# A minibinder on the helices and loops of a Pseudomonas tyrosine recombinase

The binder covered a largely hydrophobic helical patch near the target's C terminus, together with nearby arginines and a stretch of N-terminal loop. The target was a Tyr recombinase domain-containing protein from an unclassified Pseudomonas.

Target sequence: MQITTTQKYSPKLFNLDQLTRIRETAVNMESLEEQLLLAIMLSGTRNSQFLPMKIKDLEVTGDGLITVKGVSIPFPCMPATIESIKRKSLSKEDYVFRSSVNPGTHMNMRELSTRFRKWLKKANVDTEGATPHNLRLSVIIAYAAAPK

Starting binder, a 94-residue miniprotein: HHHHSDDEEEQEKEAKELFLIFLQLLHNKYIEEMGEESFIKKLARNVVKIMRFVGEKNSLRLFKEALEQFGEEHPDVGEIKDQIVEAVEEELRQ

Nothing here was measured: the structures were predicted, and each effect came from comparing modelled interfaces. Every mutant was built on, and compared with, the best design up to that point, called the parent. All substitutions were in the binder.

## The C-terminal patch and its arginines

The first mutant combined F to A at position 22, K to R at position 49 and V to E at position 54. F22 had rested on target I141, K49 had hydrogen-bonded to the backbone of target Y143, A144 and A146, and the backbone of V54 had bonded to target R46. The result was a predicted gain, and this mutant became the parent. A22 only grazed I141, R49 kept the backbone bonds, and E54 formed salt bridges with target R46 and R136. Those charges were complementary, but no single substitution could be credited.

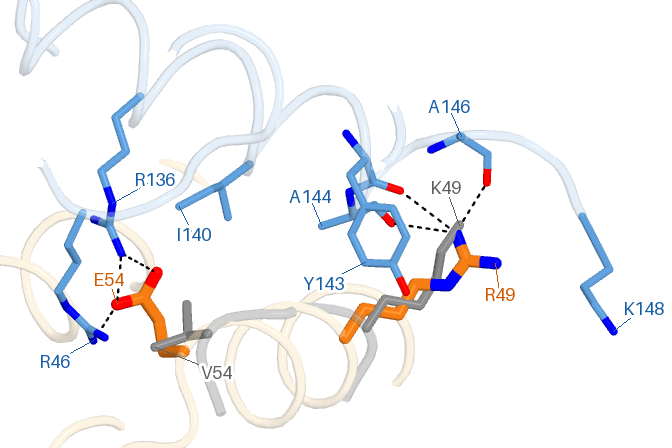
K to R at position 49 and V to E at position 54 near target R46, R136, Y143, A144 and A146, with old side chains gray, new ones orange and target residues blue. Dashes in these pictures mark polar contacts in a single prediction; the text follows the consensus of the predictions, so the two can differ.

Next came L to N at position 18, where the first helix's leucine lay against target L137, I140 and I141. The modelled interaction got much weaker. Asparagine only brushed those residues and R136, probably because a polar amide is a poor partner for aliphatic side chains and is costly to remove from water.

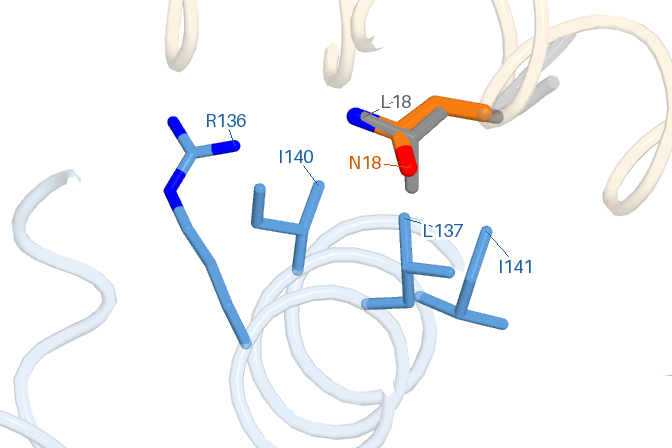
L to N at position 18, with target R136, L137, I140 and I141.

## The N-terminal loop and the binder's second helix

H to F at position 74 replaced a loop histidine that had no consistent contact with the target. This mutant ranked higher and was carried forward as the parent. The phenylalanine lightly touched target T6 and Y9, while binder N28 settled against target I3. Such marginal contacts did not clearly explain the gain.

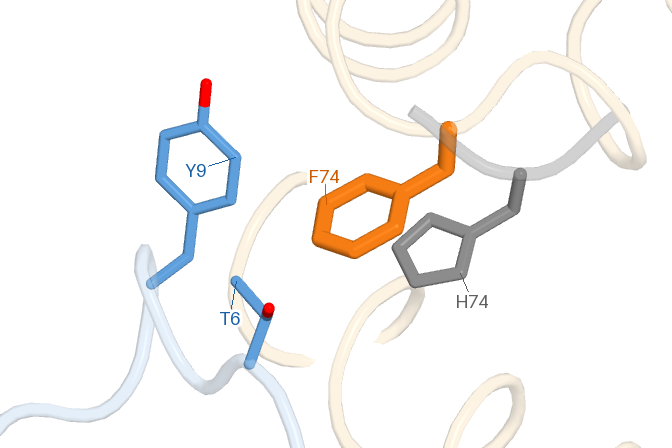
H to F at position 74, with target T6 and Y9.

I31, in the first helix, also lacked a lasting contact. With I to V at position 31, the ranking hardly moved. Valine stayed clear of the target too, so the missing methyl group presumably mattered little. The contact between binder N28 and target I3 disappeared, as it did in many mutants regardless of outcome.

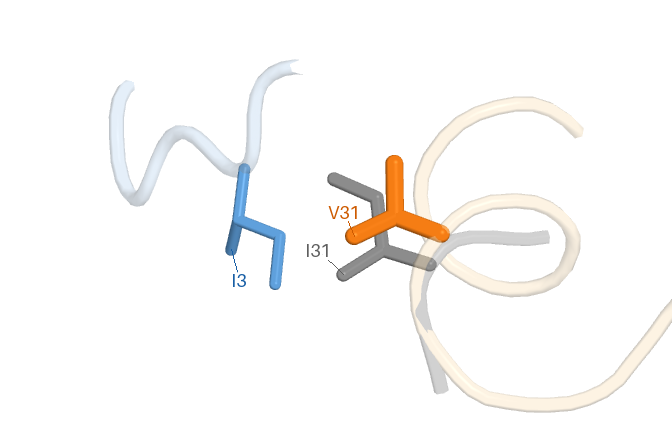
I to V at position 31, with target I3.

In the second helix, I to L at position 50 altered a side chain that sat on target A144. A predicted loss followed. Leucine kept A144 and also reached target I140, so the contacts did not account for it. Isoleucine's branching close to the backbone may have fitted this site better.

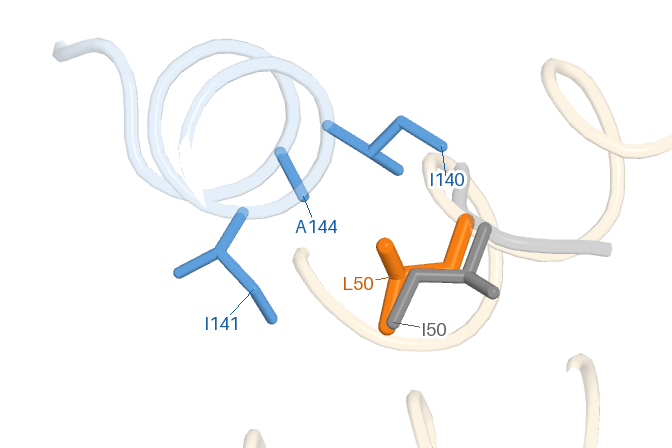
I to L at position 50, with target I140, I141 and A144.

One mutant joined D to E at position 7, I to V at position 31 and E to G at position 33, all first-helix sites without a stable target contact. It ranked level with the parent. E7 skimmed target S48, V31 skimmed target T4 and G33 made no regular contact, suggesting that all were peripheral.

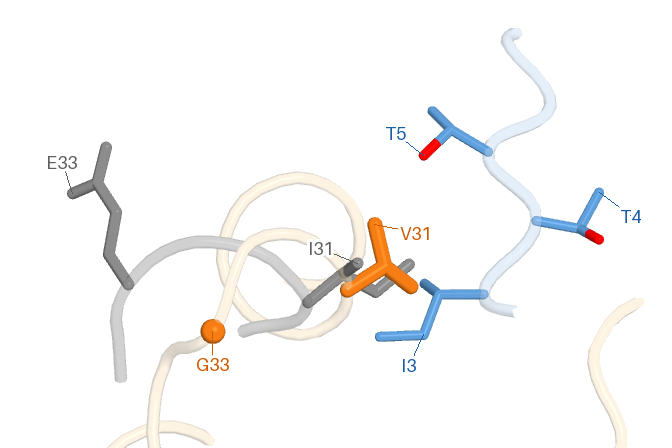
I to V at position 31 and E to G at position 33, with target I3, T4 and T5.

R to Q at position 45 came with I to V at position 50 and F to T at position 70. R45 had hydrogen-bonded to the backbone of target A146, P147 and K148, I50 had touched A144, and F70 had leaned on target Y9. The predicted loss was large. Q45 and T70 made no sustained contact, and V50 moved onto I140. Binder N46 also left A144, and binder Q69 lost its hydrogen bond to Y9. Loosening both ends of the interface was a plausible cause, though the substitutions could not be separated.

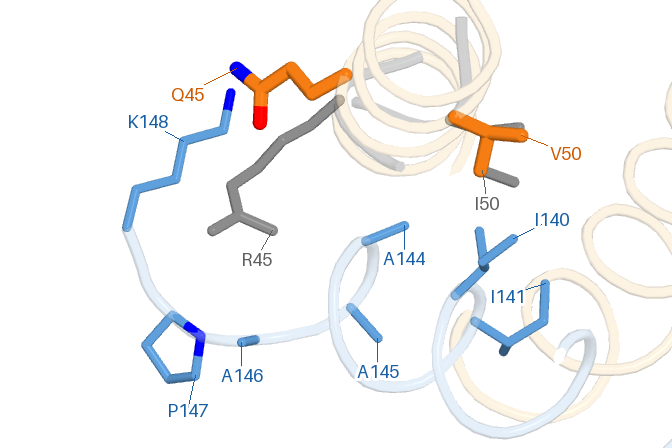
R to Q at position 45 and I to V at position 50, with target I140, I141 and A144 through K148.

## Between the target's tyrosine and arginines

Binder E17 hydrogen-bonded to target H133 and lay against L137. After E to Y at position 17, the modelled interaction was about as strong as before. Tyrosine gave up the hydrogen bond but covered target P11 and L137, so added nonpolar contact may have offset the lost polar one.

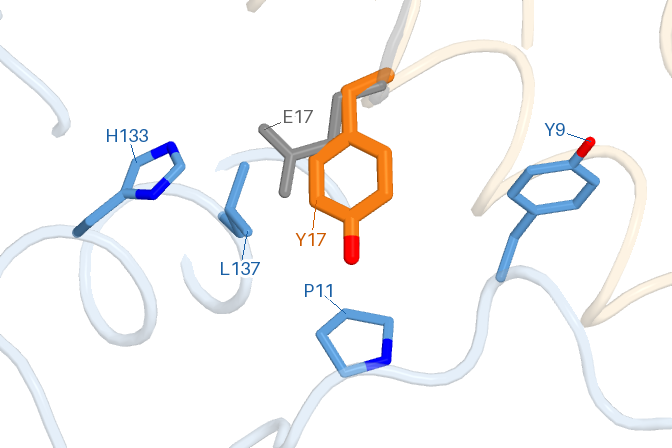
E to Y at position 17, with target Y9, P11, H133 and L137.

F to Y at position 70 added a hydroxyl to the third-helix ring that met target Y9. There was no appreciable predicted change. Tyrosine met Y9 as well, and the shared aromatic ring was probably what counted.

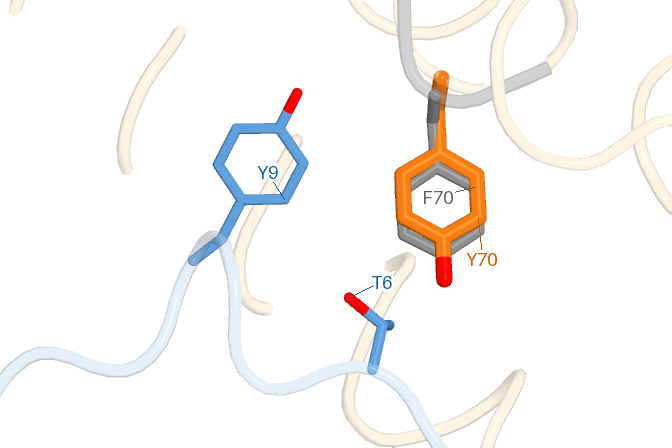
F to Y at position 70, with target T6 and Y9.

E to R at position 54 reversed the charge of a residue salt-bridged to target R46 and R136. The mutant ranked alongside the parent. R54 put positive charge near both arginines, which is normally unfavorable, but binder E56 formed a salt bridge with R46 and binder E14 packed against R136. These nearby acids may have compensated. The result cautioned against crediting E54 alone for the earlier gain.

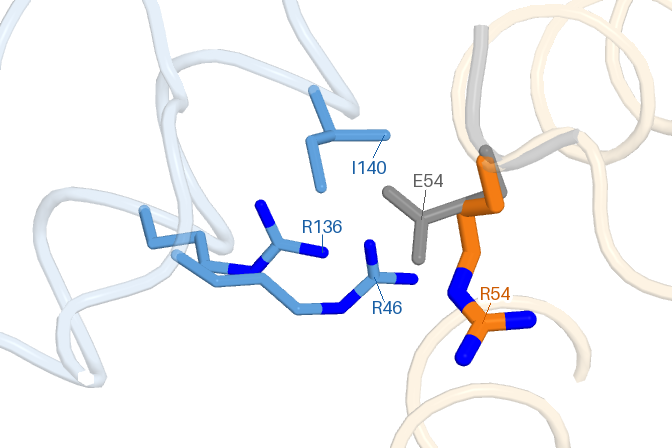
E to R at position 54, with target R46, R136 and I140.

## The binder's first helix

L to N at position 18 was tried again on the current parent, whose leucine still contacted target L137, I140 and I141. It ranked far lower. Once more asparagine made only glancing contacts, supporting the inference that this patch needed a hydrophobic partner.

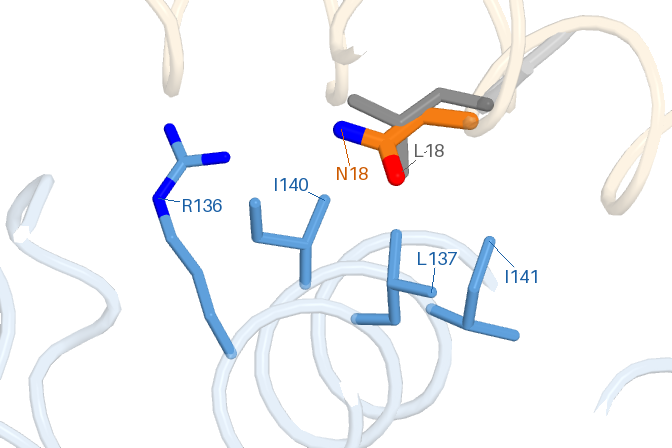
L to N at position 18, beside target R136, L137, I140 and I141.

E to Q at position 32 neutralized a glutamate that just reached target I3. The prediction stayed essentially flat. Glutamine had no persistent contact, and so faint a touch had probably contributed little.

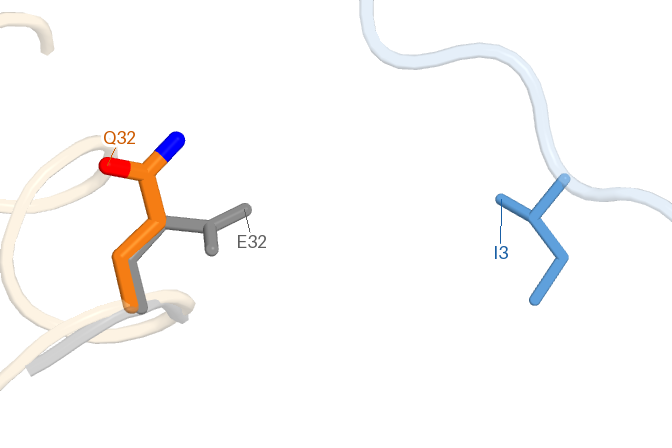
E to Q at position 32, with target I3.

L20 lay on target Y9. With L to M at position 20, neither a gain nor a loss was predicted. Methionine occupied the same ring, apparently supplying comparable nonpolar surface.

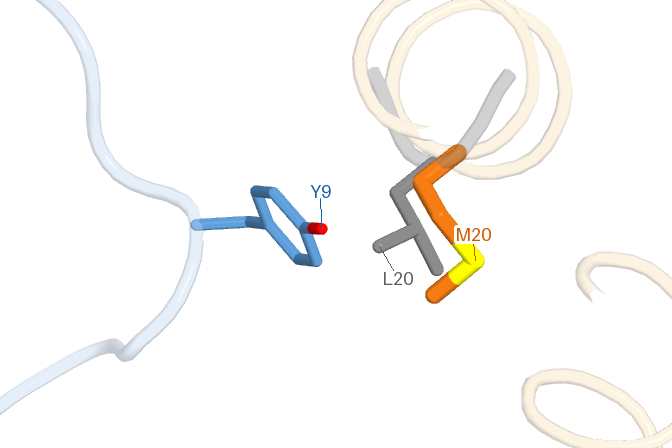
L to M at position 20, with target Y9.

## The two flanks of the site

R to K at position 49 restored the starting residue where arginine had bonded to the backbone of target Y143 and A146 and packed against A144. The ranking held steady. Lysine bonded to the backbone of all three and packed against Y143 and A144, so either long, basic hydrogen-bond donor seemed adequate.

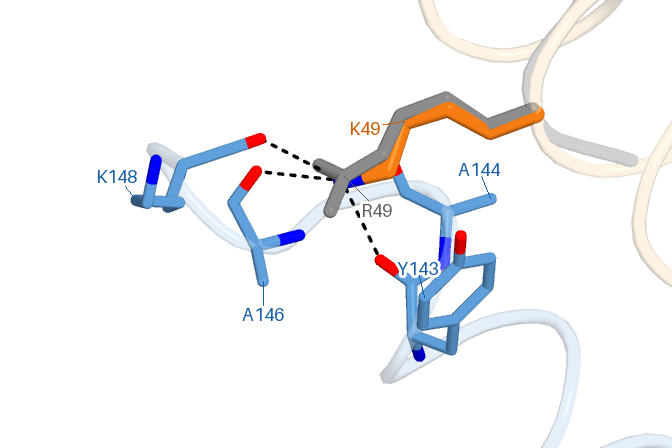
R to K at position 49, with target Y143, A144, A146 and K148.

F to I at position 74 removed the ring that grazed target T6 and Y9. The modelled interaction remained much the same. Isoleucine made no steady contact, and binder E73 stopped packing on target K8, implying that neither touch was essential.

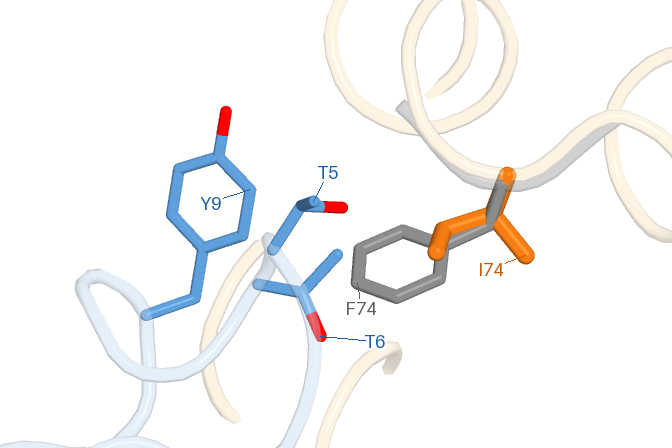
F to I at position 74, with target T5, T6 and Y9.

F to N at position 74 replaced the same lightly touching ring with a polar group. This mutant also ranked about even with the parent. Asparagine stayed off the target, and E73 again lost its packing on K8. Hydrophobicity here was therefore an unlikely explanation for the earlier gain over histidine.

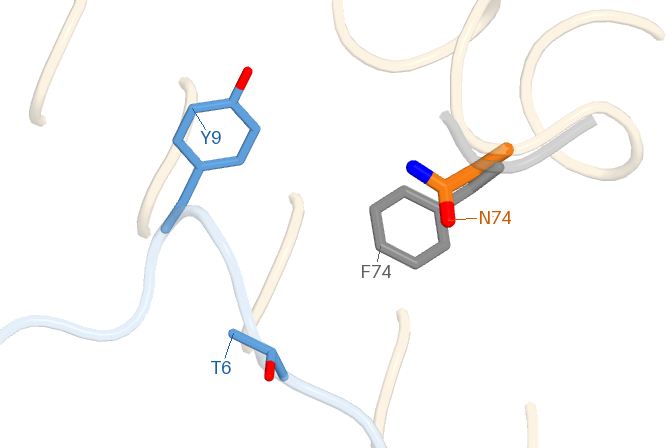
F to N at position 74, with target T6 and Y9.

Another mutant carried E to N at position 17, N to L at position 46 and F to Q at position 53. E17 had engaged target H133 and L137, binder N46 had touched A144, and F53 had covered target G44, I140 and Y143. The modelled interaction weakened sharply. N17 barely reached its old partners, L46 contacted A144 and A145, and Q53 retained only I140. Binder R45 also lost its bonds to A146 and P147. A polar glutamine on this nonpolar surface may have hurt, but its effect was not isolated.

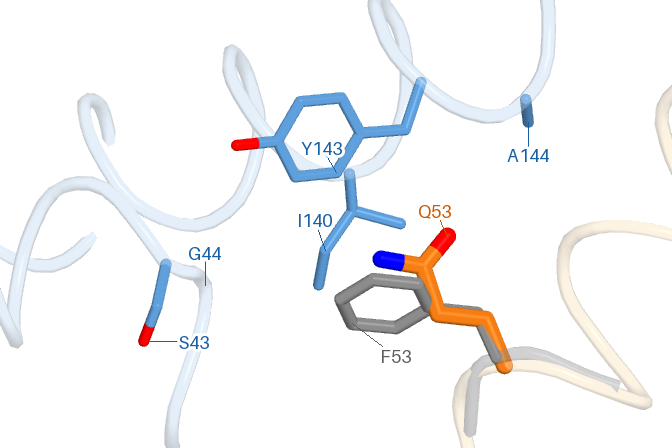
F to Q at position 53, with target S43, G44, I140, Y143 and A144.

E to D at position 14 was combined with R to V at position 45 and F to V at position 53. E14 had salt-bridged target R46 and R136 and touched H133, R45 had bonded to the target's C-terminal backbone, and F53 had covered G44, I140 and Y143. The predicted effect was negligible. D14 kept the salt bridges and V53 kept I140 and Y143. V45 lost contact, while binder N46 gained a hydrogen bond to the backbone of target A145. R45 thus seemed dispensable in this setting, and a smaller hydrophobic residue appeared sufficient at position 53.

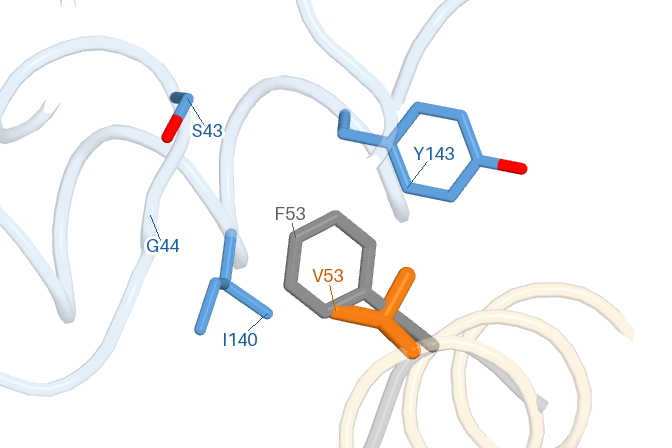
F to V at position 53, with target S43, G44, I140 and Y143.

## The whole interface

The best design carried F to A at position 22, K to R at position 49, V to E at position 54 and H to F at position 74. It ranked higher than the start, and its interface was predicted with confidence.

Final binder: HHHHSDDEEEQEKEAKELFLIALQLLHNKYIEEMGEESFIKKLARNVVRIMRFEGEKNSLRLFKEALEQFGEEFPDVGEIKDQIVEAVEEELRQ

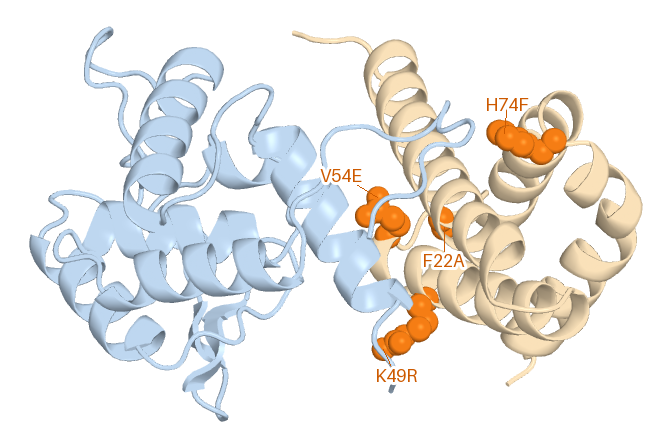
The final complex, with the target pale blue, the binder pale orange and side chains that differ from the start as orange spheres.

The predictions most clearly favored a hydrophobic residue at binder position 18, with leucine covering target L137, I140 and I141, and preferred isoleucine to leucine at position 50, beside A144. Evidence from combined substitutions also pointed to a nonpolar side chain at position 53, against I140 and Y143, and an aromatic one at position 70, against target Y9.

Around these, the models accepted either acid at position 14 facing target R46 and R136, lysine or arginine at position 49 for the C-terminal backbone, and leucine or methionine at position 20 on Y9. Positions 17, 31, 32, 54 and 74 tolerated some variation, although phenylalanine outranked histidine at 74. Above all, the predictions argued against asparagine at position 18 and, less certainly, against polar replacements at positions 53 and 70.